# Fitting a minibinder to a sugar phosphate isomerase/epimerase

A tyrosine on a helix near the C-terminus was the landmark of this site on a sugar phosphate isomerase/epimerase from the Terrabacteria group. The starting minibinder had 75 residues, with two helices facing the site. All structures and binding outcomes here were computed, not measured.

Target sequence: MKKAINAWSVPGGISFETMFQQIAAAGFDGVELNLDADDSSSHSLTMATSAAQLVQIRELAKATGLTICSVSTSLYGSNPLGSRDPAMREKGKGIVRRQLELASALGADGILVVPGGLDQDTTLLQAHENAFNALSSLTSEIKASKLLVGLENVWNGFFMSPFDMVSFLDALDCPSIGAYFDVGNVAVHSEPDHWIEILGGRIVKVHVKDFLRSHGLYSGWFVNLLEGSIHWDKVMESLRTAGYDGYLTAELSAMPHSPTYLYQITSSALDILLQAA

Starting binder: MFFFFFFSFGLERLMDRFERFLEQMLRQAQRDLEDADGDDDAAYLEELIYQLRRQLRAIRGYKQAYREARRRRRR

Predicted structure:
């Protein structure tokens, strides 16, 4: 397993070039980039990022020895694949296609997709059926891209147990679509190693963050790696047993006034996790 | 709390290096706080010192658990 960091852990005013240099200097193997709204940050990809800009970004990462390992996004919240609104679902499918295009141009091997659509007017059954149908309609394009699509477990109520993810992924029946497993998101309400055991070989990518429980389930906050309640030794053993050998990609809150401290502590914590496994 | 550790010189050395790094960063941040001009610079350094102390407690806890588990395994 290798170590990476998501670009949302980097303050928004830092350029791609400076970000890659600082992340590489901290000892990461990879970086996850993000498709964000226009003008979100100096290191955001957008729907408008040109092919020439993507060549430049890829060359900047290559110059530091970093791999751009995946493309995530903040755009599904406004355009969920599970929406009752057909126009929002089509925009969500457009986001998937743009992520595939960006990942291919940047030399990444996969993308992060958040299925959703739960809101005041959309039931779990409706959101599940709508997201399933949207993703099913994309399976031929995903296979043709030769990229992995990881569906992330977020704390939005869409995937409440690992059995929900297993059921959804197996019904899609697409080997290019698996779980983008987020350890910290599960720790809000359950044990991450229990999820890893059940998901097994369906895990194609992993996000890591820590969660400090205060008074039991659904009570606490996300913290830096090793500062929380997660049993990382059990998590790492479960990942190895599942046969996972990809990146551990940290997704942490940026420290605008001490960014290089965050990179160093995260890189060091990941070294400890990788050696403890 | 029970941990499953791989007991190796490499793991203990990594934890020791990380603790020393944090201790050095804490001493530097404390010195910088003594020299800070203005309330905004001092507030940023106080937040950094708080974060450093949290991470130090965390790594020291992991080291203690590792050493305790190692003693039990030697029997």
């Amino acid at each position: 397993m290798k170590k990476a960091i998501n670009a949302w852990s980097v303050p928004g005013g830092i350029s791609f070039e400076t970000m890659f240099q600082q992340i590489a200097a901290a000892g990461f193997d990879g970086v996850e980039l993000n498709l964000d709204a226009d003008d979100s940050s100096s290191h955001s990809l957008t729907m408008a990022t040109s092919a020439a800009q993507l060549v430049q970004i890829r060359e900047l990462a290559k110059a530091t020895g970093l791999t751009i390992c995946s493309v995530s996004t903040s755009l599904y919240g406004s355009n969920p694949l599970g929406s009752r609104d057909p126009a929002m679902r089509e925009k969500g499918k457009g986001i998937v296609r743009r992520q595939l295009e960006l990942a291919s141009a940047l030399g990444a091997d996969g993308i992060l997709v958040v299925p959703g659509g739960l809101d005041q007017d959309t039931t779990l059954l409706q959101a599940h059926e709508n997201a399933f149908n949207a993703l099913s309609s994309l399976t031929s394009e995903i296979k043709a891209s030769k990229l992995l699509v990881g569906l992330e477990n977020v704390w939005n109520g869409f995937f409440m147990s690992p059995f929900d993810m297993v059921s959804f992924l197996d019904a899609l029946d697409c080997p290019s679509i698996g779980a983008y497993f987020d350890v910290g998101n599960v720790a809000v309400h359950s044990e991450p190693d229990h999820w890893i055991e059940i998901l097994g070989g369906r895990i194609v990518k992993v996000h890591v963050k820590d969660f400090l429980r205060s008074h039991g389930l659904y009570s606490g906050w996300f913290v830096n790696l090793l500062e929380g309640s997660i049993h990382w030794d059990k998590v790492m053993e479960s990942l190895r047993t599942a046969g996972y050998d990809g990146y551990l990609t940290a997704e942490l809150s940026a420290m605008p006034h001490s960014p290089t401290y965050l990179y160093q502590i995260t890189s060091s914590a990941l070294d400890i996790l990788l050696q403890a496994a | 709390m029970f941990f499953f550790f791989f007991f190796s010189f490499g793991l203990e050395r990594l934890m020791d290096r990380f603790e020393r790094f944090l201790e050095q960063m804490l001493r530097q941040a404390q010195r910088d706080l003594e020299d800070a001009d203005g309330d905004d610079d001092a507030a940023y350094l106080e937040e950094l010192i708080y974060q450093l102390r949290r991470q130090l407690r965390a790594i020291r806890g992991y080291k203690q658990a590792y050493r305790e588990a190692r003693r039990r395994r030697r029997r």

## The target helix around Y261 and its neighboring loops

With the binder substitutions M1P and Q55Y in place, predicted binding was far weaker than for the starting design. M1, in the binder's N-terminal loop, had touched target H231. Q55, on helix 2, had rested against target E227 and hydrogen-bonded to the backbone of L225. The variant could not be placed reliably, so its new contacts were unknown, but tyrosine may have been too long for that spot. Both substitutions were dropped.

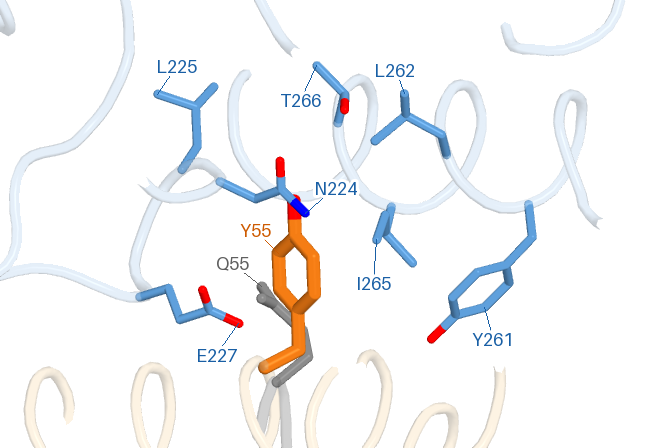
Q55Y near target L225, E227 and Y261, with the old side chain in gray, the new one in orange and target residues in blue. The close-ups each come from a single predicted structure, whose polar contacts are dashed; the text goes by what most predictions agree on, which may be fewer bonds.

F18H with L48F probably left the binder holding the target more tightly than the starting design did. On helix 1, F18 had lain against target I265, S268 and I272. Histidine kept those contacts, reached A269 and hydrogen-bonded to S268, offering a polar partner that phenylalanine could not. On helix 2, L48 had touched target Y261, and the larger F48 extended to M255 and S258 as well.

Elsewhere, binder R17 gained a salt bridge to target D271 and binder F21 gained contact with Y261 and I265, while binder M1, F6 and A58 lost contact with H231, A276 and E227, respectively. The two substitutions could not be credited separately, and both went into what became the current lead.

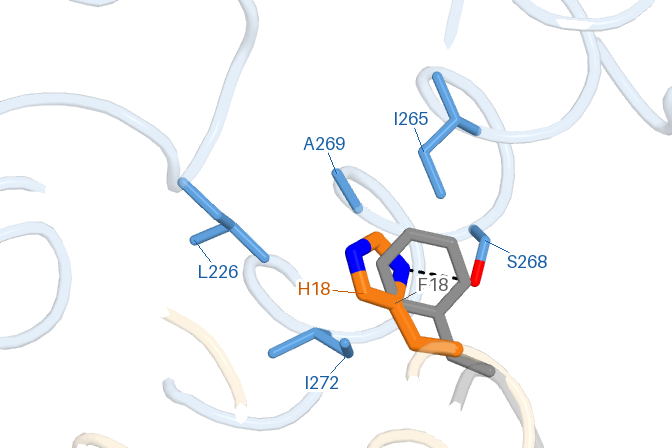
F18H beside target I265, S268, A269 and I272.

F2Y and H18N came next, and predicted affinity fell sharply relative to the current lead. Binder F2 had only grazed target D233, whereas H18 had been nestled against the target helix. Asparagine can hydrogen-bond, but it is shorter and lacks a ring to cover I265 and I272, which may explain why no reliable complex emerged. The pair was discarded.

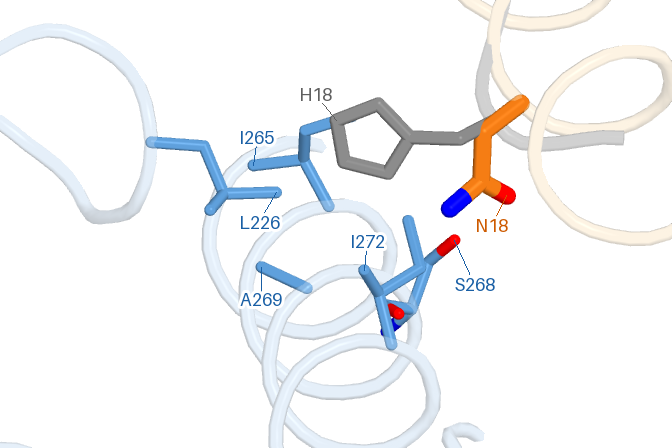
H18N overlaid on the earlier design's pose, near target I265, S268 and I272.

The M15Q and F48E variant was expected to bind much more weakly than the current lead and was not kept. Binder M15 had contacted target I272, and F48 had covered M255, S258 and Y261. No dependable pose was found, plausibly because an amide and a carboxylate are costly to bury against largely nonpolar surfaces.

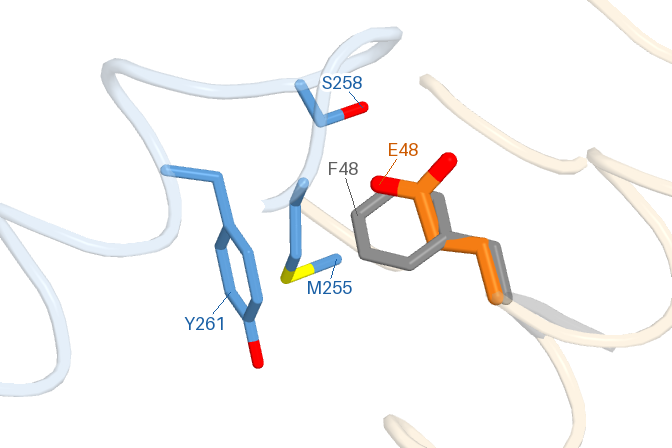
F48E overlaid on the earlier design's pose, near target M255, S258 and Y261.

The modelled effect of F21M with F48W was strongly detrimental, leaving the current lead unchanged. Binder F21 had spanned target Y261, Q264 and I265, with F48 also against Y261. Both replacements were hydrophobic, yet the binding mode became uncertain. Shape may have mattered, since methionine lacks a flat ring and tryptophan needs more room.

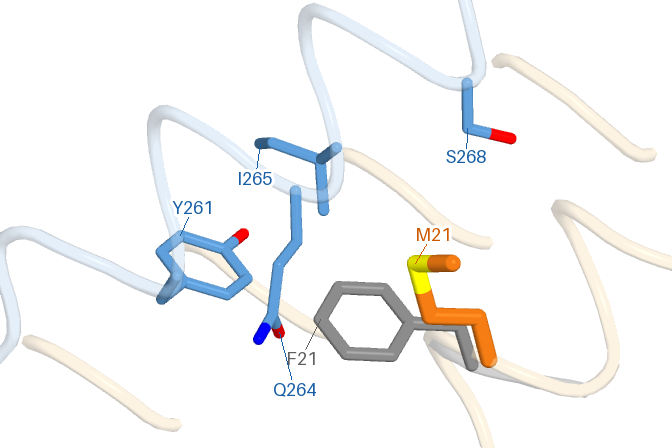
F21M beside target Y261, Q264 and I265.

## The acidic residues and the rim of the Y261 patch

F3Q plus R54Y was probably a far worse binder than the current lead and was set aside. Binder F3 had no persistent target contact, but R54 on helix 2 had leaned on L212 and formed a salt bridge with E227. The variant had no trustworthy pose, and losing that charge pair was the more obvious suspect.

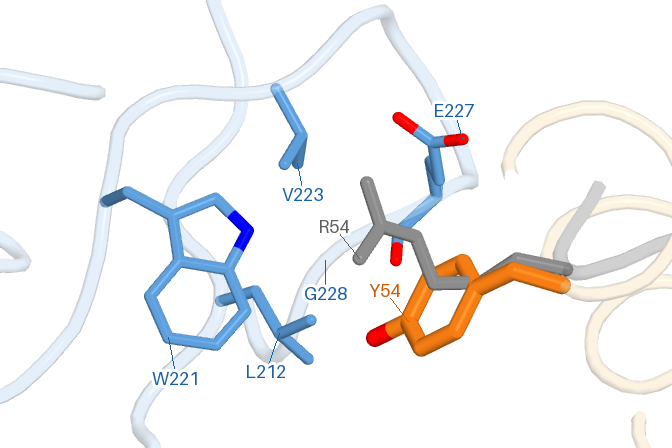
R54Y overlaid on the earlier design's pose, near target L212 and E227.

With F21K and F48L in place, computed binding was much weaker than for the current lead, which stayed. Both binder rings against target Y261 were gone, and the variant did not dock convincingly. Leucine at 48 had been tolerated in the starting design, so suspicion fell more on lysine, which would bring a charge toward Y261 and I265.

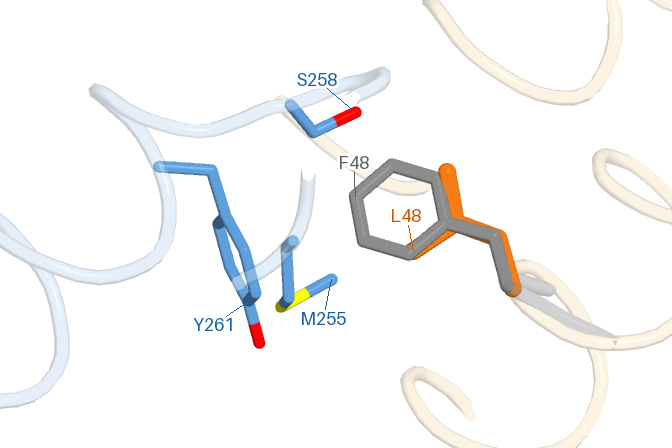
F48L overlaid on the earlier design's pose, near target M255, S258 and Y261.

R17L with A58V probably left the binder holding the target far less tightly, and neither was retained. Leucine could not replace the salt bridge from binder R17 to target D271. Binder A58 had only brushed L226 and E227, and valine is both bulkier and less comfortable in a helix. With no reliable pose, the cause remained open.

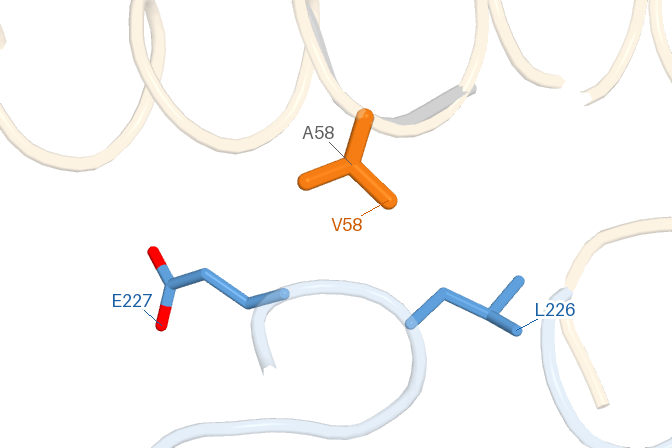
A58V overlaid on the earlier design's pose, near target L226 and E227.

Helix 2 was then modified by Y44I and Y62D, and predicted affinity dropped steeply below the current lead's. Binder Y44 had rested on target H257 and hydrogen-bonded to S258, while Y62 had merely skimmed I272 and A276. Isoleucine offers neither a ring nor a hydroxyl, which may have contributed to the uncertain placement. This pair was dropped too.

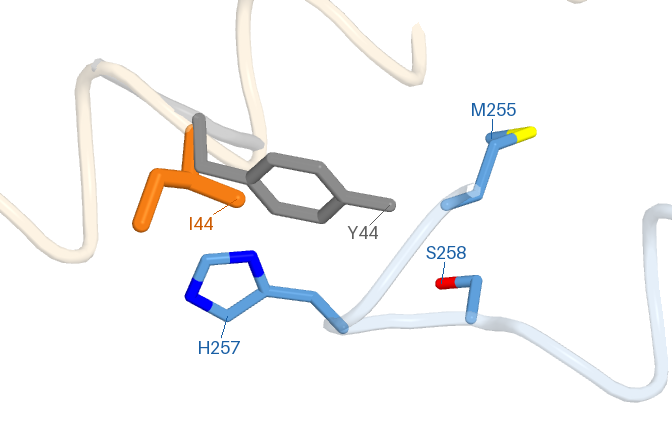
Y44I overlaid on the earlier design's pose, near target H257 and S258.

The M15L and F21N variant was expected to bind far more weakly, so the current lead stood. Leucine was a fairly conservative replacement for binder M15 against target I272. The small, polar asparagine would cover much less of Y261 and I265 than F21 had, making it the likelier reason that no clear pose was found.

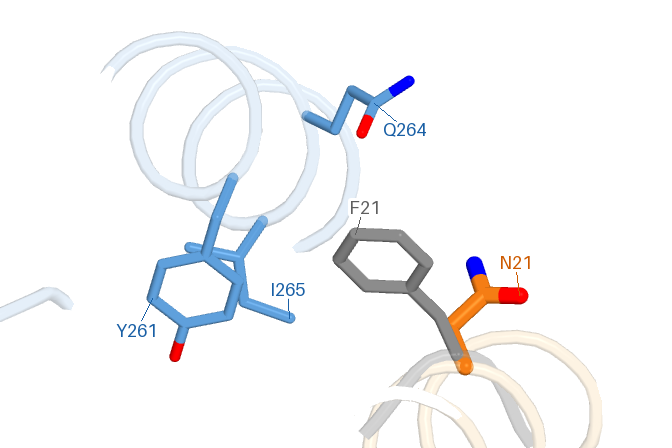
F21N overlaid on the earlier design's pose, near target Y261, Q264 and I265.

The predicted effect of F2R with R54Q was highly unfavorable, and the variant was rejected. Binder F2 had been marginal, while R54 had engaged target L212 and E227. Glutamine is shorter than arginine and, like the earlier tyrosine, uncharged. Neither variant docked reliably, which suggested a role for the salt bridge, although each also altered the N-terminal loop.

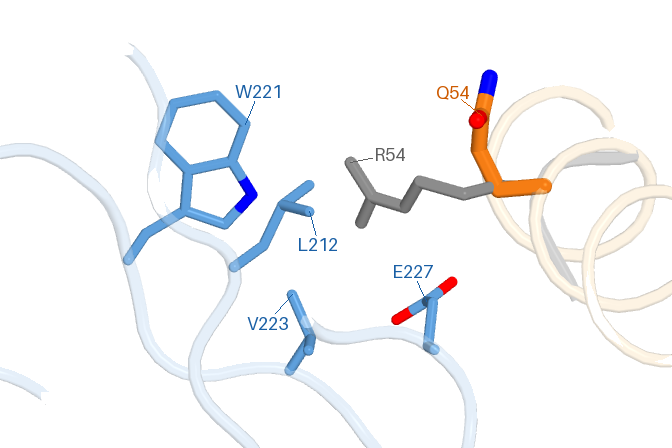
R54Q overlaid on the earlier design's pose, near target L212 and E227.

F2Y plus F21W was probably a much poorer binder than the current lead and went no further. Tryptophan kept an aromatic side chain where F21 had met target Y261, Q264 and I265, yet the pose was unresolved. Together with the methionine, lysine and asparagine results, this suggested a space suited to phenylalanine. However, F2Y had appeared in another unsuccessful pair and could not be cleared.

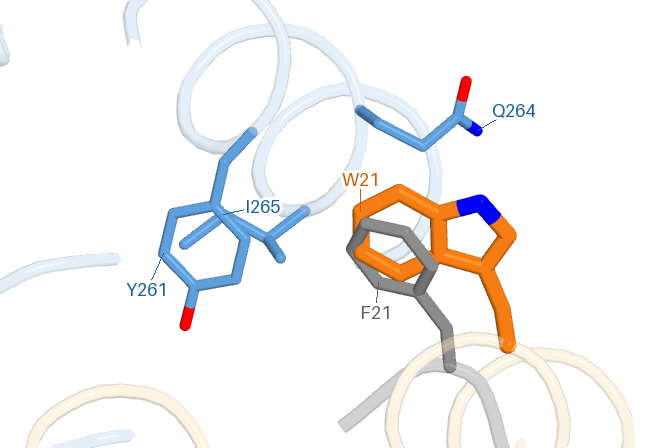
F21W beside target Y261, Q264 and I265.

## Helix 2 against the H257 and E227 loops

With Y44A and Q55Y in place, modelled binding was far weaker than for the current lead, and both were discarded. Alanine removed the binder side chain that had reached target H257 and S258. Tyrosine again displaced the glutamine that had hydrogen-bonded to the L225 backbone. No credible complex emerged, and either substitution could have been responsible.

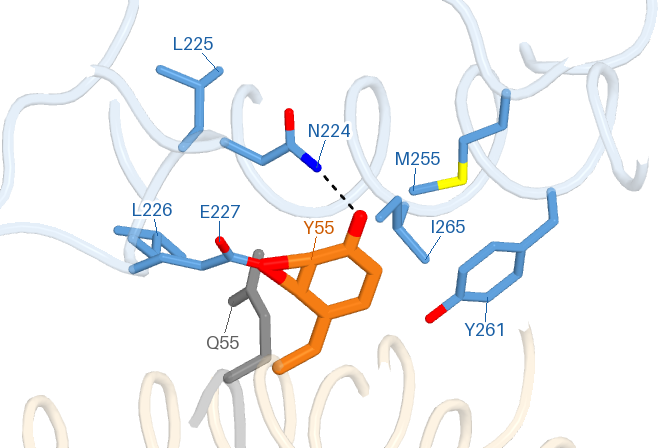
Q55Y among target L225, L226, E227 and I265.

Q55H with R73K probably left the binder gripping the target far more tightly than the current lead did, and both were kept. Where Q55 had hydrogen-bonded to the target L225 backbone, H55 hydrogen-bonded to E227, still lay against it and also reached I265. Its compact polar ring apparently linked the target's loop and helix in a space that tyrosine may have overfilled.

Binder position 73 had no lasting target contact as either arginine or lysine, so the contacts pointed to H55, though it was never tested alone. The R17 salt bridge to target D271 disappeared, suggesting that it was dispensable.

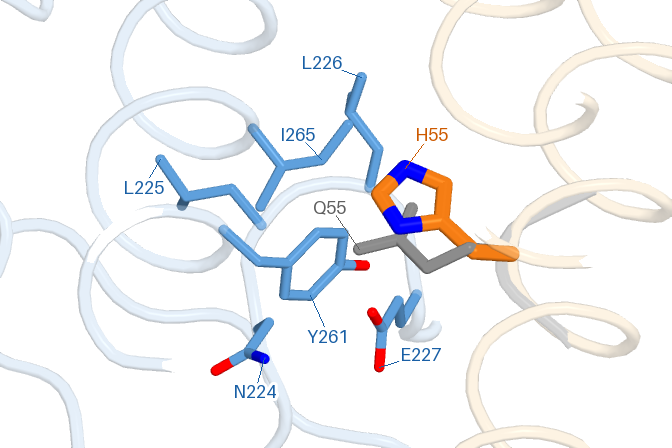
Q55H among target L225, E227 and I265.

## The whole interface

The best design overall carried F18H, L48F, Q55H and R73K. It had a confidently modelled interface and was predicted to bind far better than the start.

Final binder: MFFFFFFSFGLERLMDRHERFLEQMLRQAQRDLEDADGDDDAAYLEEFIYQLRRHLRAIRGYKQAYREARRRKRR

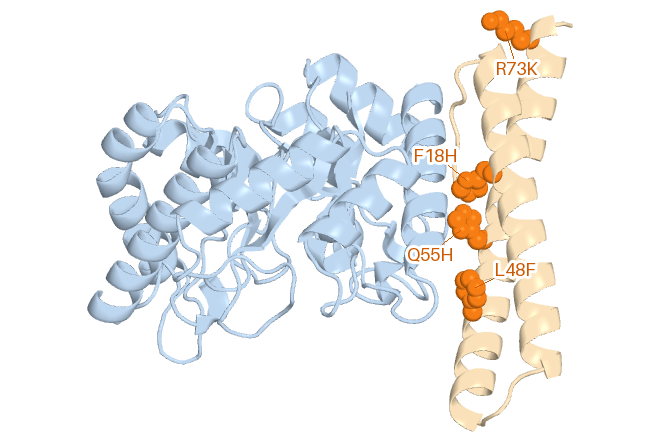
The final complex, with the target in pale blue, the binder in pale orange and side chains that differ from the start as orange spheres.

The predictions favored a hydrophobic cluster around target Y261, built from binder F21, L22, M25, F48 and L52, with phenylalanine preferred at 21 and 48. Farther along the target helix, nonpolar L11, L14 and M15 covered the region around I272 and Q275. Compact rings able to hydrogen-bond suited the mixed polar and nonpolar spots, with binder H18 at target S268 and H55 at E227. At the edges, the predictions favored keeping Y44 against H257 and S258, and R54 against L212, although its salt bridge was not among the final contacts.

They disfavored variants with charged or small polar residues in the Y261 cluster, tryptophan at 21 or 48, asparagine at 18, tyrosine at 55, or replacements for Y44 and R54. Because every substitution came paired with another, these preferences remained inferences.